Substitutions in a minibinder against an archaeal homing endonuclease domain

The target is the DOD-type homing endonuclease domain-containing protein from a Thermoprotei archaeon.

Target sequence: MTIFLHEDKTKTKDLICAWIRAYIDDEGYVDLKTRRIAITSINKNGLRDVKDLLEFLGVSCKVYKIMGGYAYRLVISGTSLARLAQCLKPLHPEKNRRLQELLLIYGYKSLKGGSG

Starting binder sequence: NHDHGDDDEELALLREVMEIMLRIYPRDFPSSTRYFFENLEDLLDRIRNGDAESFEDVYEELGEIIDDFARRQARYARRYYRHRRLQ

The two are predicted to dock like this:
């Protein structure tokens, strides 16, 4: 454990979080069918930059090629959604409603203890 | 030995973050985002030109720029276009 990662980066993480919140509110889609947040863009390097910011926050994500390489999609799913959700408030009300529903679905399926 | 060393490290990180934010959004975005880019670019230019501000000053100013952008985007979208289907 380094002191810099634990304490010295909290202010930077707050700023990244605030910007990611605005970016996802503007460009993101909460997809209940595939149980993920997705961002689609033709700007591959832009999505890799967004991925770097998310991973600095401890949020794992992947960037996929789509449409034969015409566009790319950044996807956040699984337990990373719970960590990200703390950062994304407040979102656009419709996206926030979808996000809360998604977290409920994931918590139910991901934990299995909630069902059993 | 230096408090500036710790501040310089995180200031360099904020500089990198600001450069990333500029790369992600194109400069010719609609007018609702132009204010964000202009203020971000001005702050970054001051840091680059050695008109360096402390980490705390940059943190506060960048925070205000991001917060204002987020509030403008959310209110604008909610008010005129993204709320129509809620009726």

All structures and outcomes here are computed predictions, and none has been tested by experiment.

What happens if the starting binder, the first parent, changes leucine 14 to methionine in helix 1 and isoleucine 66 to glutamine in helix 3?

Prediction: The pair is expected to hurt. Met14 still rests on target Thr12, but Gln66 leaves target Leu15 and Trp19, keeping Ala18 and hydrogen bonding to the Asp14 backbone as the binder shifts. A polar amide probably suits this hydrophobic patch poorly, though either substitution could contribute.

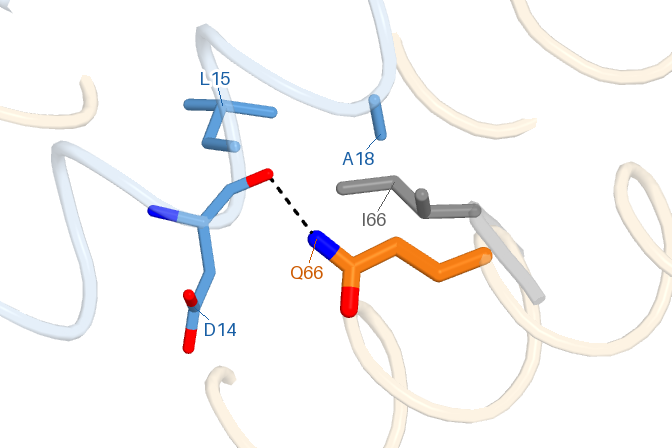
Isoleucine 66 to glutamine, with the old side chain gray, the new one orange, and target Asp14, Leu15 and Ala18 blue. Throughout, dashed lines are the polar contacts of just the one model drawn; the text follows the consensus of the predictions, so the two can differ.

How does arginine 78 to glutamine, in helix 3, compare with the parent?

Prediction: It is predicted to be neutral and is not kept. The binder moves, but neither side chain has a lasting contact with the target.

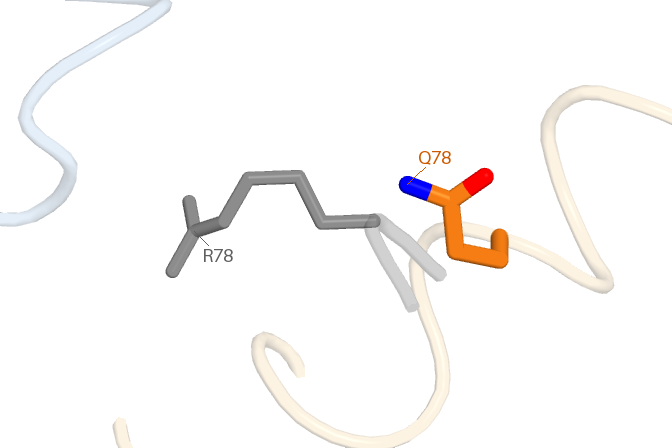
Arginine 78 to glutamine, with no target residue close enough to draw.

What follows from changing isoleucine 66 to tyrosine and aspartate 67 to glutamate, both in helix 3?

Prediction: This candidate is predicted to be severely damaging, and it cannot be placed reliably on the target. In the parent, Ile66 fits against target Leu15, Ala18 and Trp19, while Asp67 has no regular partner. Crowding by the tyrosine ring is therefore the likelier cause.

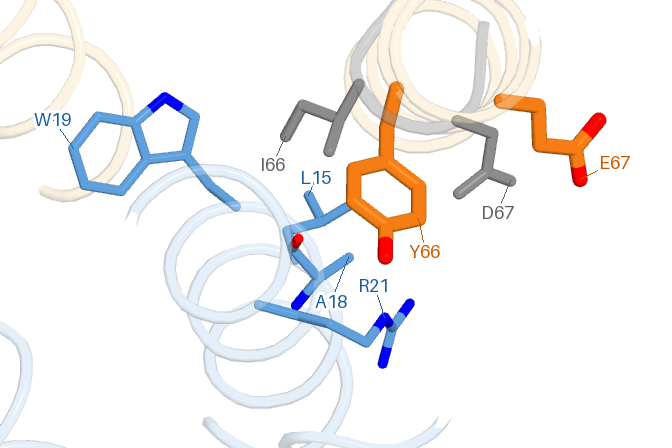
Isoleucine 66 to tyrosine and aspartate 67 to glutamate, overlaid on the parent's pose beside target Leu15, Ala18, Trp19 and Arg21.

What about serine 31 to alanine in helix 2, with glycine 63 to alanine in helix 3?

Prediction: Together they are predicted to be tolerated, without gain, so the parent stays. Although the pose shifts, binder position 31 remains disengaged and position 63 only grazes target Leu15, with or without the methyl group.

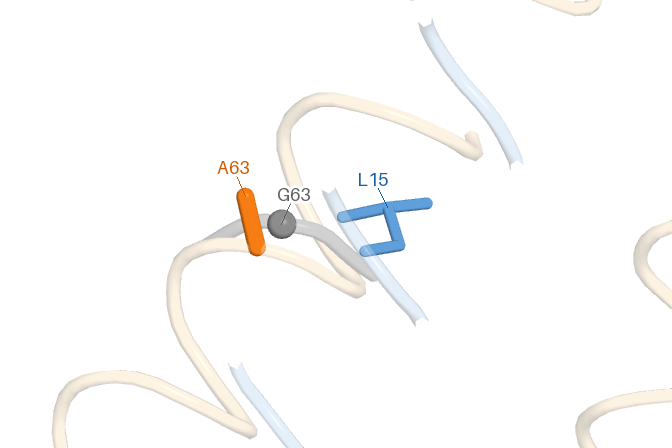
Glycine 63 to alanine near target Leu15.

How does a candidate fare with leucine 14 to tyrosine in helix 1 and alanine 74 to lysine in helix 3?

Prediction: It is predicted to destabilize the complex. Tyr14 adds target Lys11 to the existing Thr12 contact, and Lys74 reaches target Leu91 where alanine merely brushed Asp25. But the binder shifts, and despite some gains elsewhere, its Phe55, Tyr59 and Ile66 lose target Lys11, Leu15 and Ala18, respectively. That loosening of helix 3 may outweigh the gains.

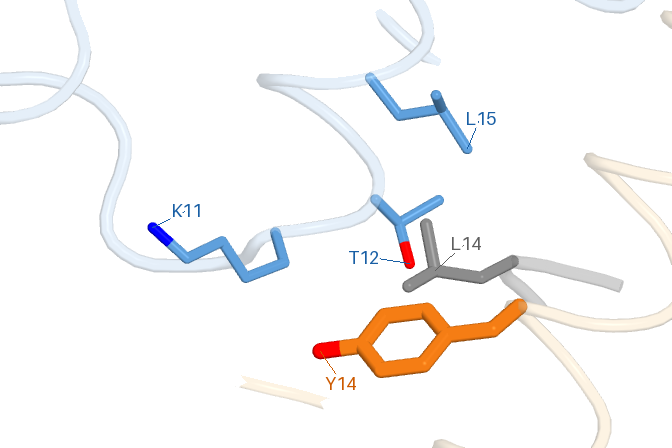
Leucine 14 to tyrosine beside target Lys11, Thr12 and Leu15.

What is the effect of glutamate 10 to aspartate in helix 1, with leucine 62 to arginine in helix 3?

Prediction: The effect is predicted to be strongly deleterious, leaving no dependable bound arrangement. The parent's Glu10 touches target Lys9 and hydrogen bonds to Thr12, while its Leu62 lies against target Leu15. Putting a charge against that leucine is a plausible cause, though aspartate's shorter reach may also matter.

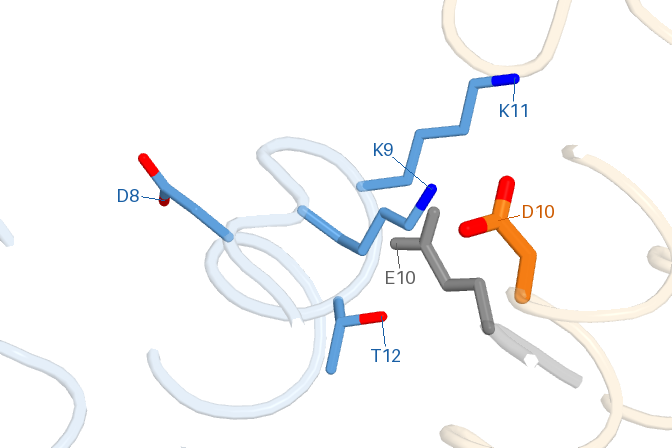
Glutamate 10 to aspartate with target Asp8, Lys9, Lys11 and Thr12.

And glutamate 10 to asparagine on its own?

Prediction: This substitution is predicted to be neutral and is not carried forward. In a shifted pose, Asn10 trades target Lys9 and Thr12 for packing and a hydrogen bond with Asp8. The glutamate's bonds to Thr12 thus appear replaceable.

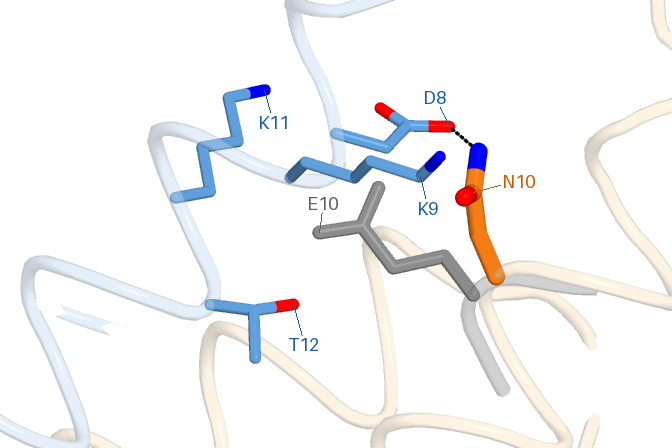
Glutamate 10 to asparagine with target Asp8, Lys9, Lys11 and Thr12.

What if helix 1 changes both glutamate 10 to tyrosine and methionine 21 to tyrosine?

Prediction: The combination is expected to hurt badly, and no trustworthy pose emerges. It replaces both the glutamate bonded to target Thr12 and the flexible methionine lying on target Trp19. Ring bulk or a buried hydroxyl could be responsible, but the two sites cannot be separated.

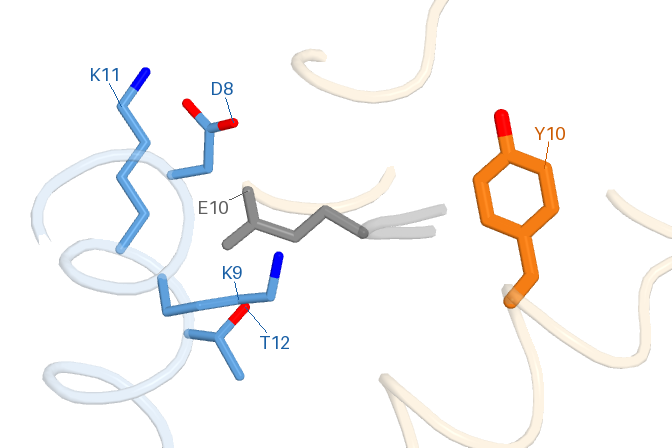
Glutamate 10 to tyrosine, overlaid on the parent's pose near target Asp8, Lys9, Lys11 and Thr12.

What comes of leucine 13 to asparagine in helix 1, with phenylalanine 36 to isoleucine in helix 2?

Prediction: These substitutions are predicted to be deleterious. Leu13 nestles among target Lys9, Thr12 and Phe56, whereas Asn13 only skims Lys9. Ile36 loses the phenylalanine's contact with target Trp19, and binder Ile24 also leaves that ring. Lost hydrophobic packing probably explains the result.

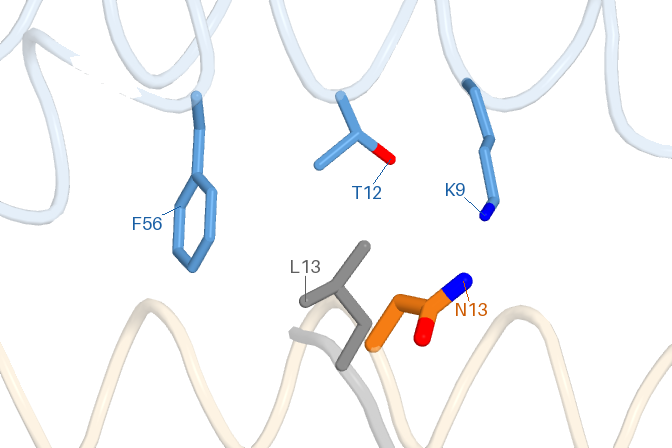
Leucine 13 to asparagine beside target Lys9, Thr12 and Phe56.

What does histidine 83 to tyrosine do, near the end of helix 3?

Prediction: It is expected to make little difference, and the parent is retained. Neither ring engages the target consistently.

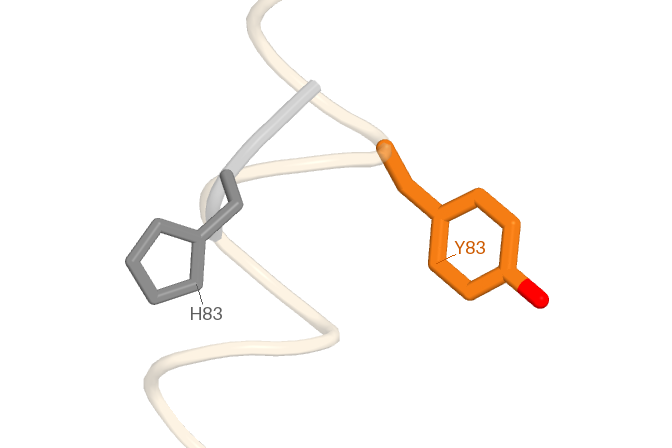
Histidine 83 to tyrosine, with no target residue near enough to show.

How about methionine 21 to phenylalanine in helix 1, with glutamine 73 to serine in helix 3?

Prediction: This candidate is predicted to be beneficial and becomes the parent. As the binder resettles, Phe21 keeps target Trp19 and adds Leu53, consistent with a nonpolar ring filling that hydrophobic surface better. Ser73 exchanges a hydrogen bond to target Asp26 for one to the Ala22 backbone, and sits against Ala22, Asp25 and Asp26. Either substitution may supply the gain.

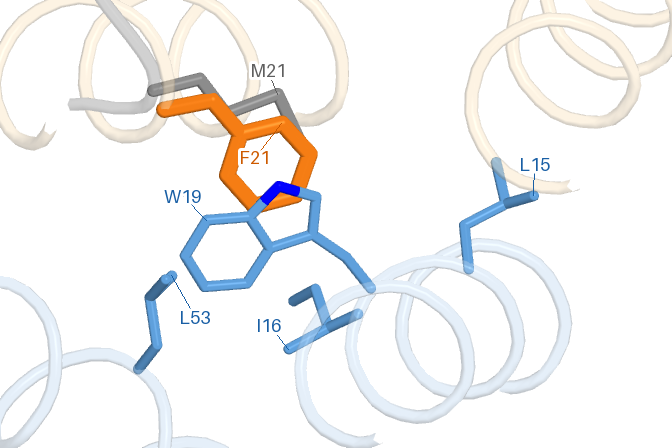
Methionine 21 to phenylalanine among target Leu15, Ile16, Trp19 and Leu53.

How does this parent respond to valine 17 to arginine in helix 1, with isoleucine 66 to tyrosine in helix 3?

Prediction: The pair is predicted to destabilize the complex greatly, leaving the binder's placement uncertain. Val17 lies on target Ile16, an unlikely home for a long, charged side chain. Tyr66 may again be too large for the patch at target Leu15, Ala18 and Trp19.

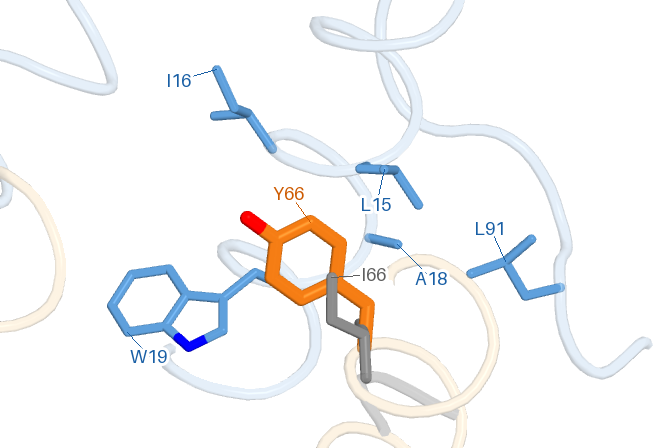
Isoleucine 66 to tyrosine, overlaid on the parent's pose with target Leu15, Ile16, Ala18, Trp19 and Leu91.

What results from tyrosine 25 to histidine, in the loop after helix 1?

Prediction: The substitution is expected to help and is carried forward. Tyr25 leans on target Trp19 and Tyr23, while the smaller His25 both touches Trp19 and hydrogen bonds to it. The pose adjusts, and binder Glu10 regains a bond to the target's Thr12 backbone. The gain belongs to histidine, plausibly through its new hydrogen bond.

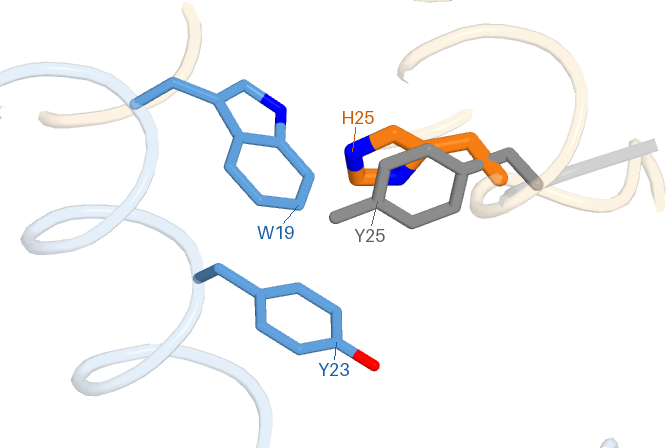
Tyrosine 25 to histidine beside target Trp19 and Tyr23.

What happens with isoleucine 66 to phenylalanine and arginine 78 to phenylalanine, both in helix 3?

Prediction: This is predicted to be highly damaging, with no credible bound pose. The parent's Arg78 has no persistent target contact, so suspicion falls on position 66. Even without a hydroxyl, a ring seems too bulky against target Leu15, Ala18 and Trp19.

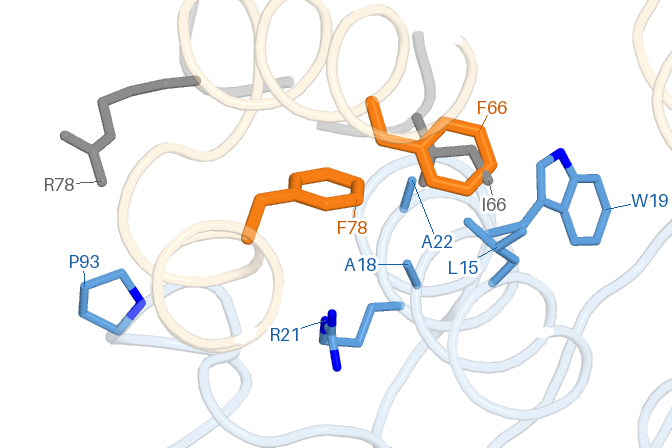
Isoleucine 66 to phenylalanine and arginine 78 to phenylalanine, with target Leu15, Ala18, Trp19, Arg21, Ala22 and Pro93.

What about isoleucine 20 to alanine in helix 1, with proline 30 to arginine in the following loop?

Prediction: The candidate is predicted to be advantageous and becomes the parent. Ala20 keeps target Asp49 but gives up Leu53. Where proline had no steady partner, Arg30 forms salt bridges with target Asp26 and Glu27. Backbone hydrogen bonds also appear from binder Arg23 to target Asn43 and from binder Arg78 to target His92. Charge pairing is a likely explanation, although neither substitution is tested alone.

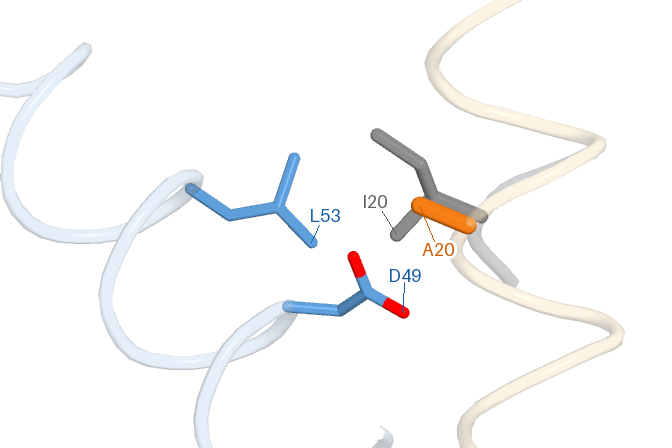
Isoleucine 20 to alanine beside target Asp49 and Leu53.

What follows from arginine 27 to glycine in that loop, with alanine 77 to arginine in helix 3?

Prediction: The pair is predicted to be neutral, so the parent stands. Binder position 27 stays unengaged. Arg77 swaps alanine's contact with target His92 for hydrogen bonds to the Asp25 and Asp26 backbone. Meanwhile binder Ser73 and Arg78 lose their bonds to target Ala22 and His92, so gains and losses may cancel.

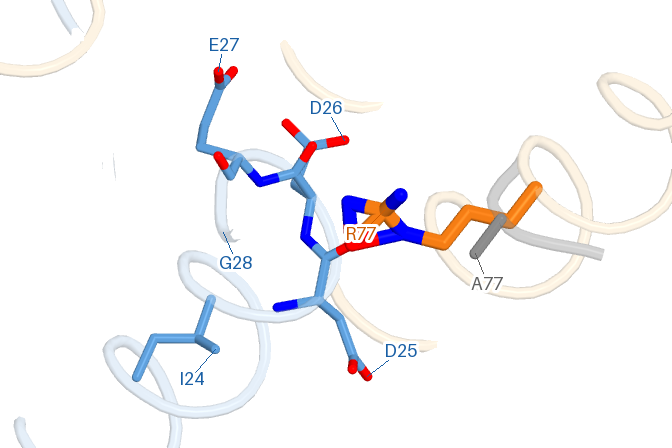
Alanine 77 to arginine near target Ile24, Asp25, Asp26, Glu27 and Gly28.

The best design overall carries isoleucine 20 to alanine, methionine 21 to phenylalanine, tyrosine 25 to histidine, proline 30 to arginine and glutamine 73 to serine. Together these are predicted to stabilize the complex greatly relative to the start, with a confidently modelled interface.

Final binder sequence: NHDHGDDDEELALLREVMEAFLRIHPRDFRSSTRYFFENLEDLLDRIRNGDAESFEDVYEELGEIIDDFARRSARYARRYYRHRRLQ

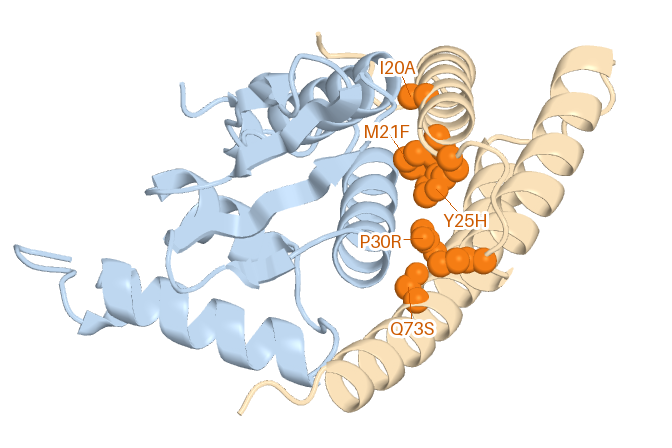
The whole final complex, with the target pale blue, the binder pale orange and side chains that differ from the start as orange spheres.

The predictions favor a closely fitted hydrophobic face over target Leu15, Ile16, Ala18, Trp19 and Leu53. The binder supplies it through aliphatic Val17, Ile24, Leu62 and Ile66 and aromatic Phe21, Phe36 and Phe69, while its Leu13 extends the packing to target Phe56.

Around that core, they favor histidine at binder position 25 to hydrogen bond with target Trp19. Paired substitutions also support a small polar residue at 73 near target Ala22, and a positive charge at 30 facing target Asp26 and Glu27, with alanine sufficient at 20. Binder Arg23 and Glu56 retain salt bridges to target Asp49 and Lys11, and binder position 10 accepts glutamate or asparagine.

The predictions disfavor aromatic rings or glutamine at binder position 66, arginine at 17 or 62, and reduced packing at 13 and 36, although each warning rests on paired substitutions. Changes away from the interface are expected to offer little unless the new side chain reaches a complementary partner.